The target was TsaE, a bacterial tRNA threonylcarbamoyladenosine biosynthesis protein, with this sequence: MGSPADLASWTAGFITRSGEETERAAEAFAALLPPDTVLTLEGDLGTGKTTFVRGLVRGLGVTGDITSPSFALLNVHEGRRQVFHVDAYRLQAGAGLDDLMIWDVARSPWNVLVEWPERVATHLPRGLWKLKASILADGGHRYDLTLPG

The starting design was a 70-residue minibinder: QKLSMPQIIFKALLENPEALALVKKYYPGVDLSKIKTKKEIRKFYRELSEIFRKKGVPFKEVFNIPPPKQ

Folding the sequences together gives this model.
Amino acid sequence: MGSPADLASWTAGFITRSGEETERAAEAFAALLPPDTVLTLEGDLGTGKTTFVRGLVRGLGVTGDITSPSFALLNVHEGRRQVFHVDAYRLQAGAGLDDLMIWDVARSPWNVLVEWPERVATHLPRGLWKLKASILADGGHRYDLTLPG
Amino acid sequence: QKLSMPQIIFKALLENPEALALVKKYYPGVDLSKIKTKKEIRKFYRELSEIFRKKGVPFKEVFNIPPPKQ
Repeated sequence: MGSPADLASWTAGFITRSGEETERAAEAFAALLPPDTVLTLEGDLGTGKTTFVRGLVRGLGVTGDITSPSFALLNVHEGRRQVFHVDAYRLQAGAGLDDLMIWDVARSPWNVLVEWPERVATHLPRGLWKLKASILADGGHRYDLTLPG
Repeated sequence: QKLSMPQIIFKALLENPEALALVKKYYPGVDLSKIKTKKEIRKFYRELSEIFRKKGVPFKEVFNIPPPKQ
């Protein structure tokens, strides 16, 4: 089994078997994510994406209340990194990330986390990291990382 | 409805009394009634972000945007 602190474990497909494990793995993954980088999170609603995002945001050094963004279009978190969490499912049709003015307000070191990236695919920047979440036949959750070319 | 995303976001700020109070406290010279176009809104948010950064005020207090109601 791969370590959640090892990049190769994620590109090979990282598997978790509980929400607690997912949250801890996401927290470890945060150390691998470079600053000033967009990460997209794709997958079905039942794949544990909210749990993953909570762990990731904590691992990026956000302190205080980490509120689930289930009803928010855009949440900003402050801490060691400035984290912009976007639920693109709720975007107006045809909108891109630049329409959220993130690039007008972001200061290094930042990260942008985009759920439902297919809703904004035509406006995604180059050099983004992609994580695809899926559910295995045995009920495990699988996370496949794709690095920019 | 043909509002751009910057206009939708700005409208949400104007409808949030707590966020408005912070804007008025830290950017007292701004005339919000003069900010209407996408370009003007982007400039306002760039300025506001810089003010909040310099003052050490969390930008999340004025930029966490709920989804549109319709």

The site on the target had a nonpolar center, formed by Leu74 and Val76 on a strand and the helical residues Leu100, Met101 and Val105. Around it lay the acidic Glu78, Asp98, Asp99 and Asp104 and the basic Arg107. The binder covered this surface with its first, third and fourth helices and its C-terminal loop. Throughout, all residues mentioned with numbers above 70 are the target's, and the rest are the binder's.

All structures and changes in binding were computed predictions, not measurements. Each trial mutated the working design, the best sequence up to that point, and was judged against it.

The first trial, Ile65→His, probably left the binder holding the target about as tightly, as modelled. In the C-terminal loop, Ile65 had made backbone-to-backbone hydrogen bonds with target Leu73 and Leu74, whereas histidine only grazed those residues and Ala72. The contacts did not explain why this loss cost so little. The starting sequence remained the working design.

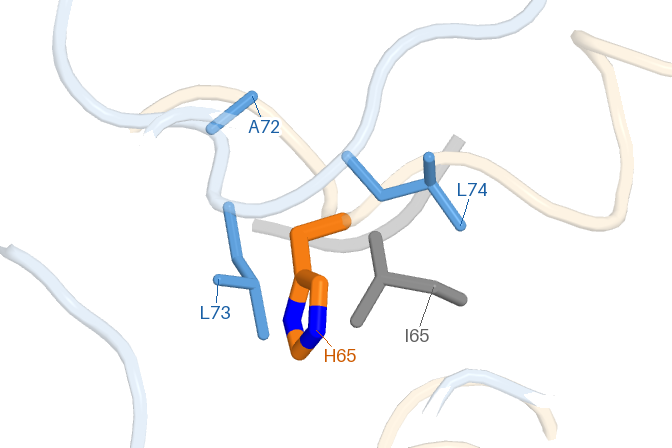
Ile65→His beside target Ala72, Leu73 and Leu74, with the old side chain in gray, the new one in orange and target residues in blue. Dashes in these pictures mark polar contacts in a single prediction; a bond that most other predictions lack is treated as absent in the text.

After Ile9→Trp, Arg46→Lys and Asn64→Gln together, predicted binding was greatly reduced. In the first helix, tryptophan kept the contacts with target Leu100 and Met101 and also reached Leu74. Lysine, in the third helix, failed to reproduce the salt bridge from Arg46 to Asp104, and glutamine gave up the loop's contact with Asn75 and hydrogen bond to the Val76 backbone. The polar losses may have outweighed the added nonpolar contact, but no one mutation could be blamed.

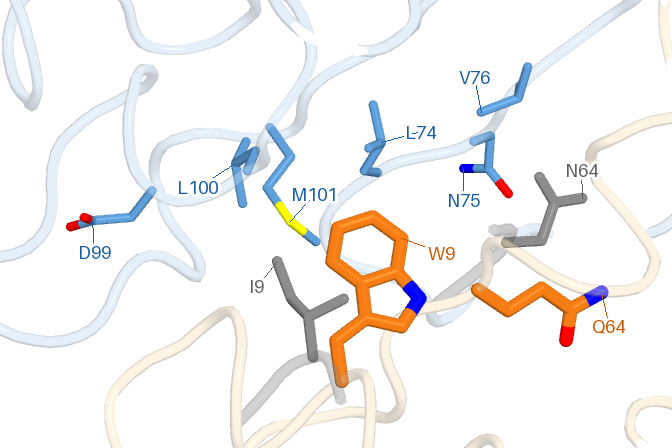
Ile9→Trp and Asn64→Gln with target Leu74, Asn75, Val76, Asp99, Leu100 and Met101.

Relative to the working design, Arg53→Glu sharply lowered the predicted affinity. Arg53, in the third helix, had lain against target Arg107, so a charge reversal might have been expected to turn repulsion into attraction. Instead, the variant could not be placed reliably on the target. Arginines can stack their flat guanidinium groups despite their like charge, and close contact of this kind may have mattered more than the repulsion.

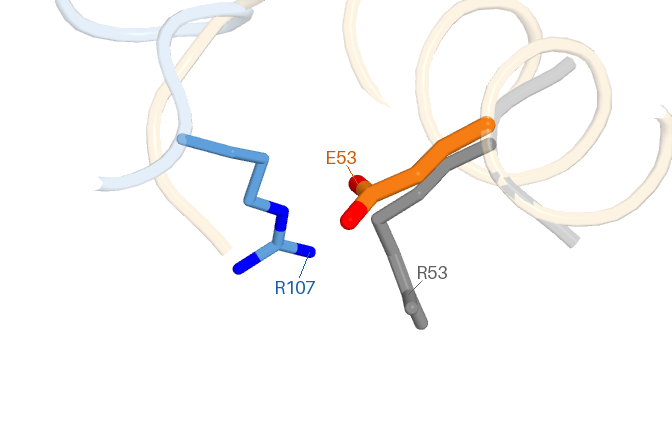
Arg53→Glu near target Arg107, with the variant laid onto the earlier design's pose.

Arg46→Gly probably made the binder grip the target more tightly, according to the prediction. The salt bridge to target Asp104 disappeared with the side chain, and the glycine backbone formed a hydrogen bond to Arg107. Binder Arg53 no longer held its charge close to Arg107, although Phe63 lost touch with Val76 and Ile65 lost its hydrogen bond to Leu74. Removing a bulky side chain may have let the third helix settle differently. The Gly46 variant became the working design.

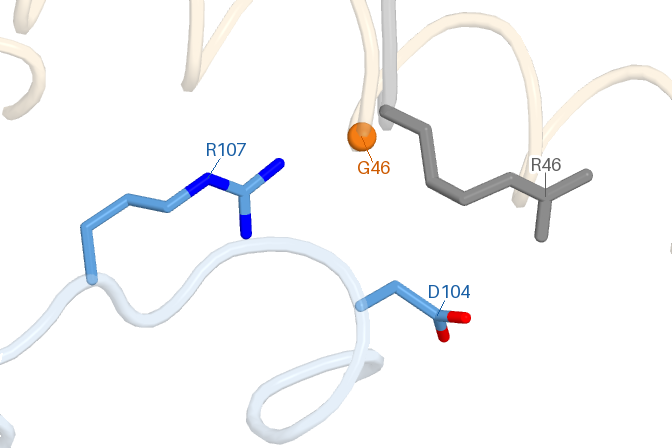
Arg46→Gly with target Asp104 and Arg107.

Computed binding after Phe63→Met was much weaker. From the fourth helix, Phe63 had rested on target Leu74, Met101 and Val105. Methionine reached all of these and Val76 as well, but the hydrogen bond from binder Gly46 to Arg107 was lost, as was the contact of Ile65 with Leu100. A flexible chain was presumably a poor substitute for a rigid ring on this nonpolar patch.

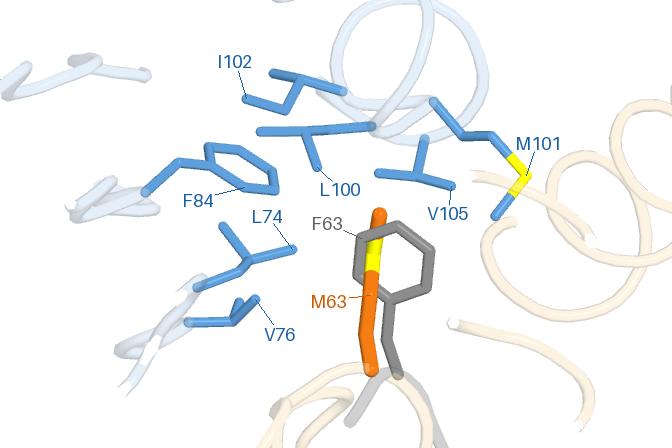
Phe63→Met among target Leu74, Val76, Phe84, Leu100, Met101, Ile102 and Val105.

With the working design as the baseline, Arg42→Ile lowered the expected affinity. Arg42, in the third helix, had formed salt bridges with target Asp99 and Asp104 and a hydrogen bond to the Asp98 backbone. Isoleucine still lay against Met101 and Asp104 but could offer this acidic cluster neither a charge nor a side-chain donor. Binder Lys38 picked up a salt bridge to Asp99, apparently too little to compensate.

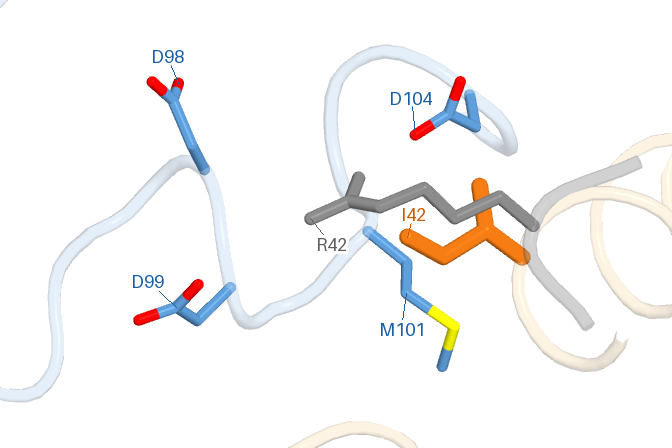
Arg42→Ile with target Asp98, Asp99, Met101 and Asp104.

Ile9→Val probably left the modelled complex far less tightly bound. Isoleucine had spanned target Leu100 and Met101, while valine, shorter by one carbon, reached only Met101. Binder Ile41 also lost its contact with Met101. In this background, the smaller side chain seemed to loosen the packing over the target's nonpolar center.

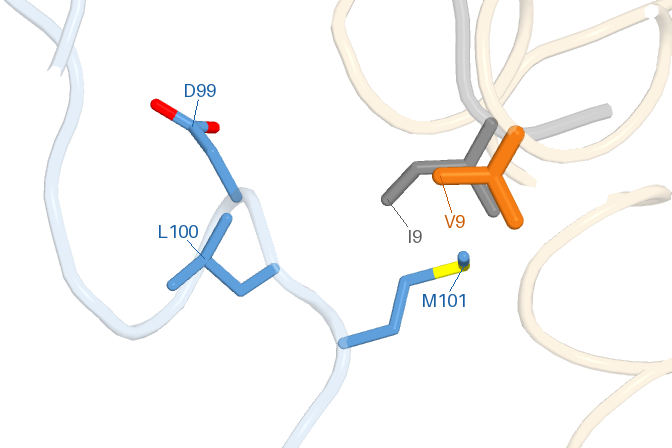
Ile9→Val with target Asp99, Leu100 and Met101.

Following Ile8→Ser, Arg53→Tyr and Phe63→Trp, predicted binding fell steeply. Ile8, in the first helix, had only brushed target Gln92, and serine made no lasting contact. Tyrosine stayed against Arg107 but lacked the hydrogen bond that Arg53 made to the Ser108 backbone in the working design. Tryptophan extended its reach to Val76 and Leu100, while binder Ile65 lost Leu100. The larger ring may have displaced its neighbor, though the effects of the mutations could not be separated.

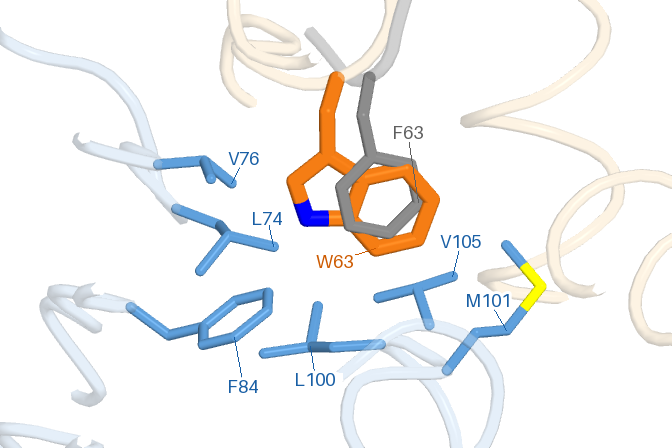
Phe63→Trp among target Leu74, Val76, Phe84, Leu100, Met101 and Val105.

Against the working design, Phe63→Leu greatly lowered the computed affinity. Leucine kept target Leu74 and Val105 and gained Val76, but no longer met Met101, and binder Ile65 came away from Leu74 and Leu100. Together with the methionine result, this suggested that nonpolar character alone was insufficient at position 63, and that the shape of the phenyl ring mattered.

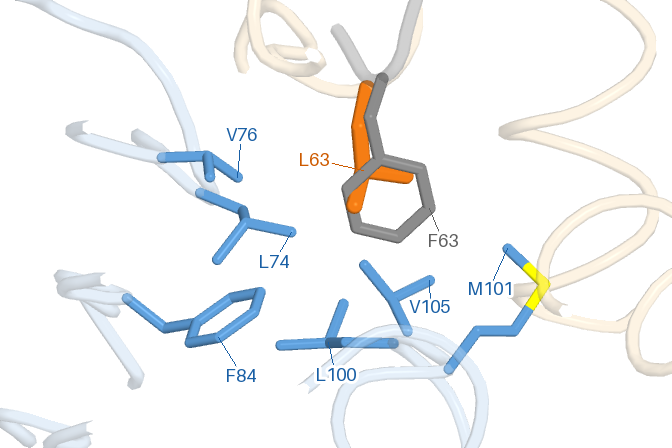
Phe63→Leu among target Leu74, Val76, Phe84, Leu100, Met101 and Val105.

Asn64→Asp probably tightened binding, as modelled. In the working design, Asn64 no longer had any persistent contact with the target. Aspartate returned this loop position to the target's strand, lying against Asn75 and hydrogen-bonding to it and to the Val76 backbone. A carboxylate is a strong acceptor, which may have suited the donors there. Elsewhere, binder Lys38 gained salt bridges to Asp98 and Asp99, while Arg42, Gly46 and Ser49 lost hydrogen bonds. Asp64 was carried forward alongside Gly46.

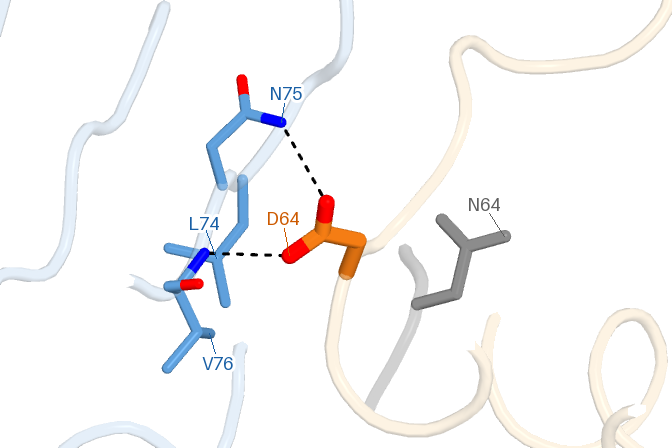
Asn64→Asp with target Leu74, Asn75 and Val76.

Expected binding after Ile9→Val, Glu40→Asp and Phe59→His was far weaker, and no dependable arrangement of the complex emerged. Glu40, in the third helix, had not engaged the target, whereas Phe59, in the fourth, had covered target Val76, Glu78 and Val105. A smaller, more polar ring may have served that surface badly, but Ile9→Val had already been costly alone, so the cause stayed uncertain.

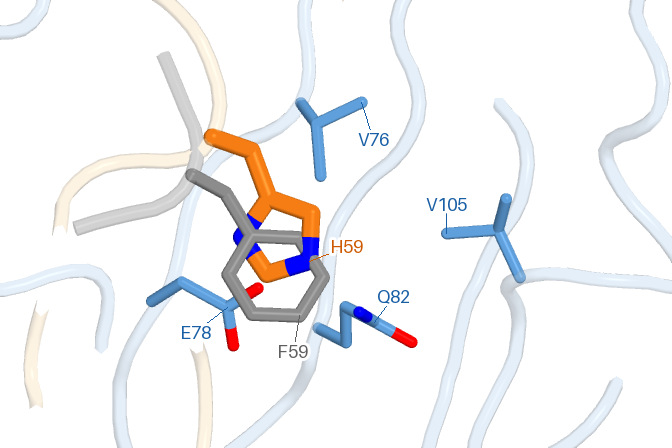
Phe59→His with target Val76, Glu78, Gln82 and Val105.

Compared with the working design, the combination of Ile9→Val, Pro17→Lys and Gly46→Arg raised the predicted affinity. The restored Arg46 regained its salt bridge to target Asp104, and binder Tyr45 gained contact with Val105. Valine again reached Met101 but not Leu100, and position 17, in the second helix, made no stable target contact before or after. Valine had earlier been unfavorable and glycine had outperformed arginine, so their effects may have depended on the accompanying Asp64 or Lys17. No single mutation could be credited, and all three entered the working design.

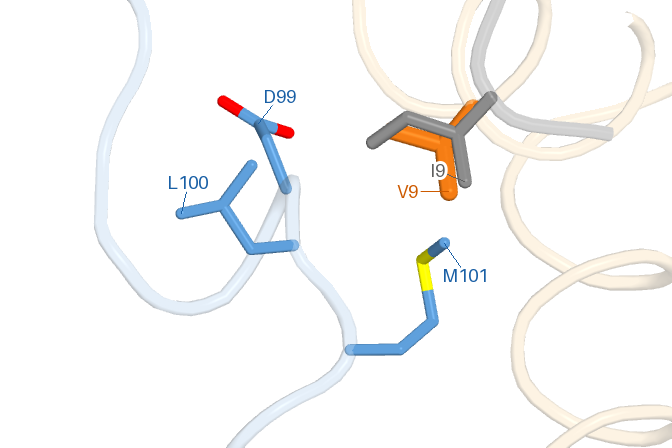
Ile9→Val beside target Asp99, Leu100 and Met101.

Asp64→Gln probably left the binder far less firmly attached, by the prediction. The contact with target Asn75 and the hydrogen bond to the Val76 backbone both vanished, and binder Lys38 lost its salt bridge to Asp98. As in the second trial, glutamine found no steady partner. It can accept hydrogen bonds, but its extra length and lack of charge seemed ill suited to this strand.

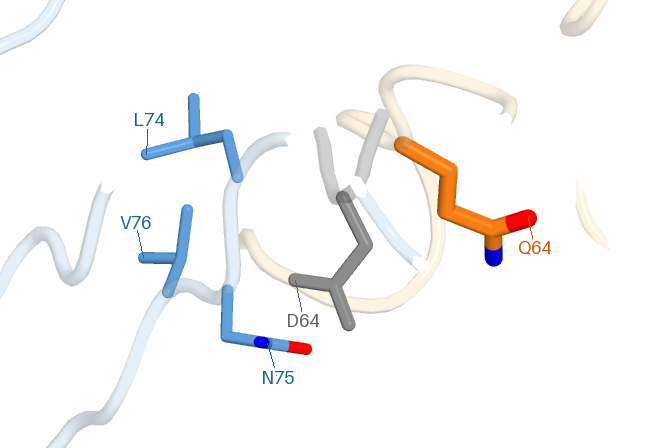
Asp64→Gln with target Leu74, Asn75 and Val76.

After Arg42→Tyr, Pro58→Lys and Phe59→Arg, computed binding dropped greatly, and the binder's position became uncertain. Arg42 had been paired with target Asp98 and Asp104, the loop residue Pro58 had only skimmed Glu78, and Phe59 had rested against Glu78 and Val105. Removing a positive charge from the acidic cluster and adding one beside nonpolar Val105 were both plausible causes. The nearness of Glu78 evidently did not make the new basic residues enough to compensate.

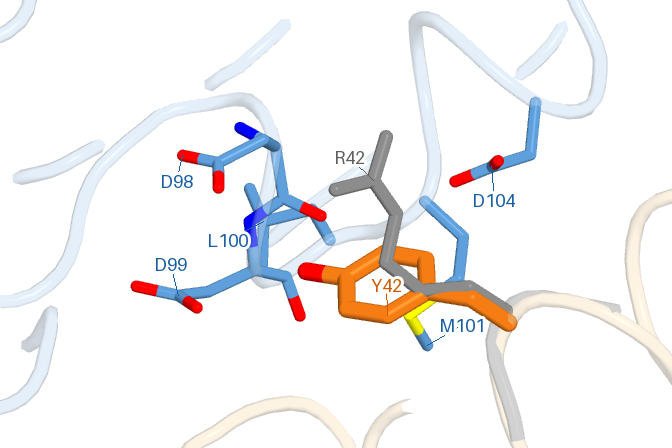
Arg42→Tyr with target Asp98, Asp99, Leu100, Met101 and Asp104, the variant laid onto the earlier design's pose.

From the same baseline, Asp64→Val sharply lowered the modelled affinity. Valine has no side-chain acceptor, and it maintained neither the contact with target Asn75 nor the bond to the Val76 backbone. As with glutamine, binder Met5 lost Ala95, Pro6 lost Asp99 and Lys38 lost Asp98. The repeated pattern suggested that Asp64 influenced how the whole binder was seated.

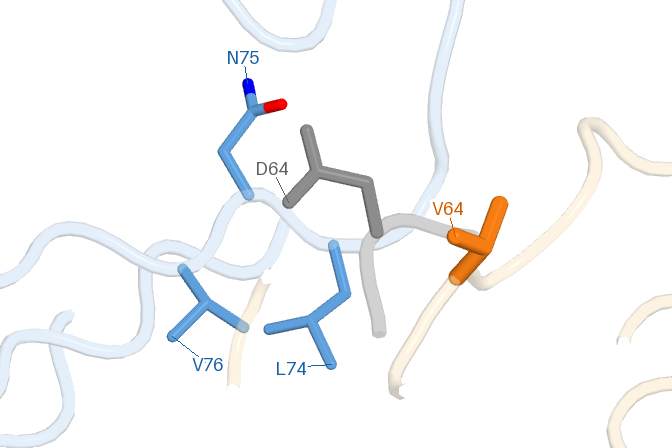
Asp64→Val with target Leu74, Asn75 and Val76.

Met5→Thr, Arg46→Thr and Pro66→Phe were together predicted to leave binding much looser, with no trustworthy placement of the binder. From the first helix, Met5 had lain among target Leu91, Gln92, Ala95, Asp99 and Leu100. Arg46 had paired with Asp104, and Pro66, in the loop, had been at the fringe of Ala72 and Leu73. Threonine is short and a poor helix former, so it may have cost both reach and stability, though no mutation was isolated.

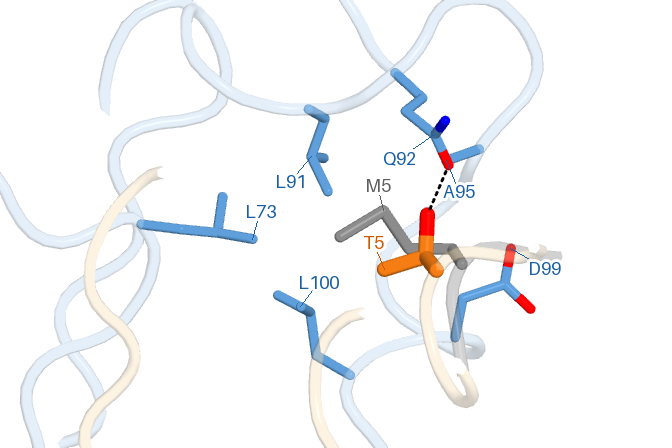
Met5→Thr among target Leu73, Leu91, Gln92, Ala95, Asp99 and Leu100.

Predicted binding after Arg53→Glu, now made in the updated working design, was greatly reduced. Here Arg53 had hydrogen-bonded to the backbone of target Val105 as well as lying against Arg107, and the glutamate variant again lacked a reliable binding mode. Glutamate cannot ordinarily donate a hydrogen bond to a backbone carbonyl, and its shorter reach may have counted against it in both backgrounds.

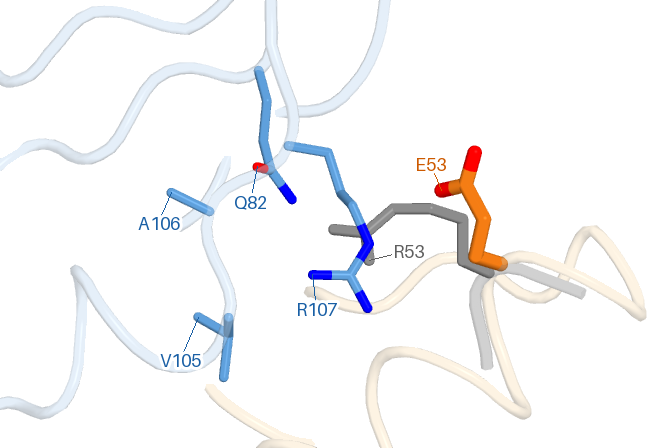
Arg53→Glu with target Gln82, Val105, Ala106 and Arg107, the variant laid onto the earlier design's pose.

Relative to the working design, Arg53→Ile, Phe59→Leu and Lys60→Ile lowered the expected affinity by a wide margin. Arg53 and Lys60, the latter in the fourth helix, had made hydrogen bonds to the backbones of target Val105 and Val76, respectively, which isoleucine side chains cannot do. Leucine also removed the ring lying over Glu78 and Val105. Any of these losses could have contributed, but the variant's placement was too uncertain to reveal new contacts.

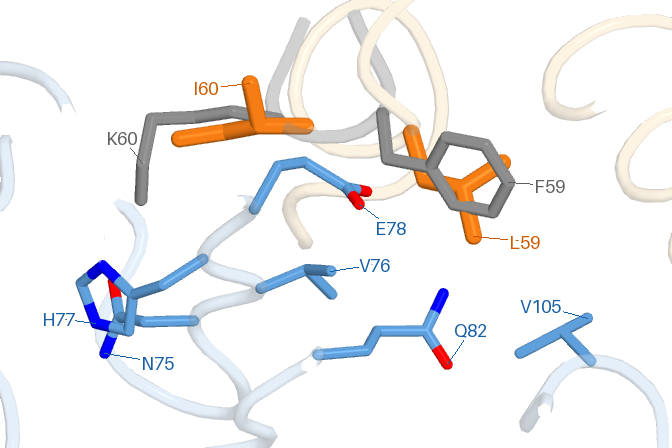
Phe59→Leu and Lys60→Ile with target Asn75, Val76, His77, Glu78, Gln82 and Val105.

Ser49→Phe probably left the binder holding the target far less tightly, as computed. The small serine in the third helix had sat directly against target Val105. Phenylalanine additionally touched Gln82 and Arg107, but binder Tyr45 and Phe59 both lost Val105, and Lys38 lost its salt bridge to Asp98. The ring seemed to act as a wedge, gaining contacts at its neighbors' expense.

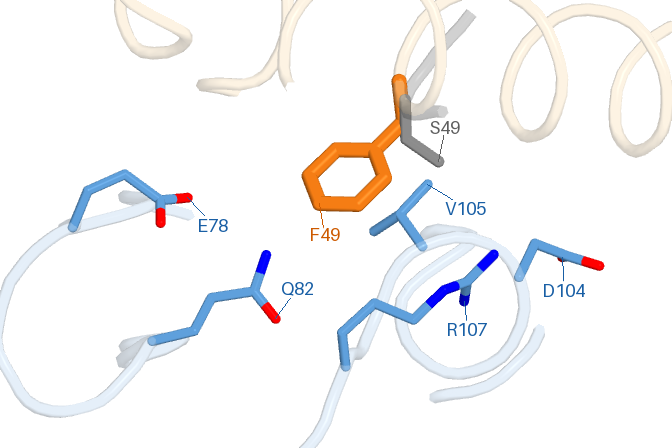
Ser49→Phe with target Glu78, Gln82, Asp104, Val105 and Arg107.

The best design overall came from the twelfth trial: QKLSMPQIVFKALLENKEALALVKKYYPGVDLSKIKTKKEIRKFYRELSEIFRKKGVPFKEVFDIPPPKQ

It differed from the start by Ile9→Val, Pro17→Lys and Asn64→Asp, position 46 having returned to arginine. Its interface was modelled with confidence, and its predicted binding was far better than that of the starting design.

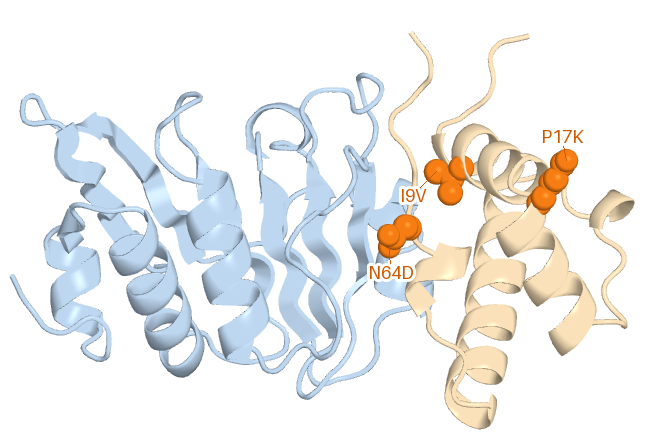
The whole final complex, with the target in pale blue, the binder in pale orange and the side chains that differ from the start as orange spheres.

The predictions favored a binder that fitted closely over the target's nonpolar center and made polar bonds around it. On the binder, Met5, Val9, Ile41, Tyr45, Phe59, Phe63 and Ile65 covered target Leu100, Met101 and Val105. Phenylalanine was preferred to methionine or leucine at position 63, and small serine to a bulky ring at 49. The case for Met5 and Phe59 rested on their contacts and on combined mutations. Position 9 depended on context, with valine unfavorable alone yet present in the best combination.

At the rim, the predictions favored aspartate at binder position 64, facing target Asn75 and the Val76 backbone, and basic side chains toward target Asp98, Asp99 and Asp104. Arg42 was the best supported of these, joined by Lys38 and, in the final background, Arg46. They also favored keeping Arg53 despite the like charge of target Arg107. The changes to avoid were charge reversal at 53, loss of charge at 42, glutamine or valine at 64, and added bulk that touched more of the target while dislodging neighboring binder residues.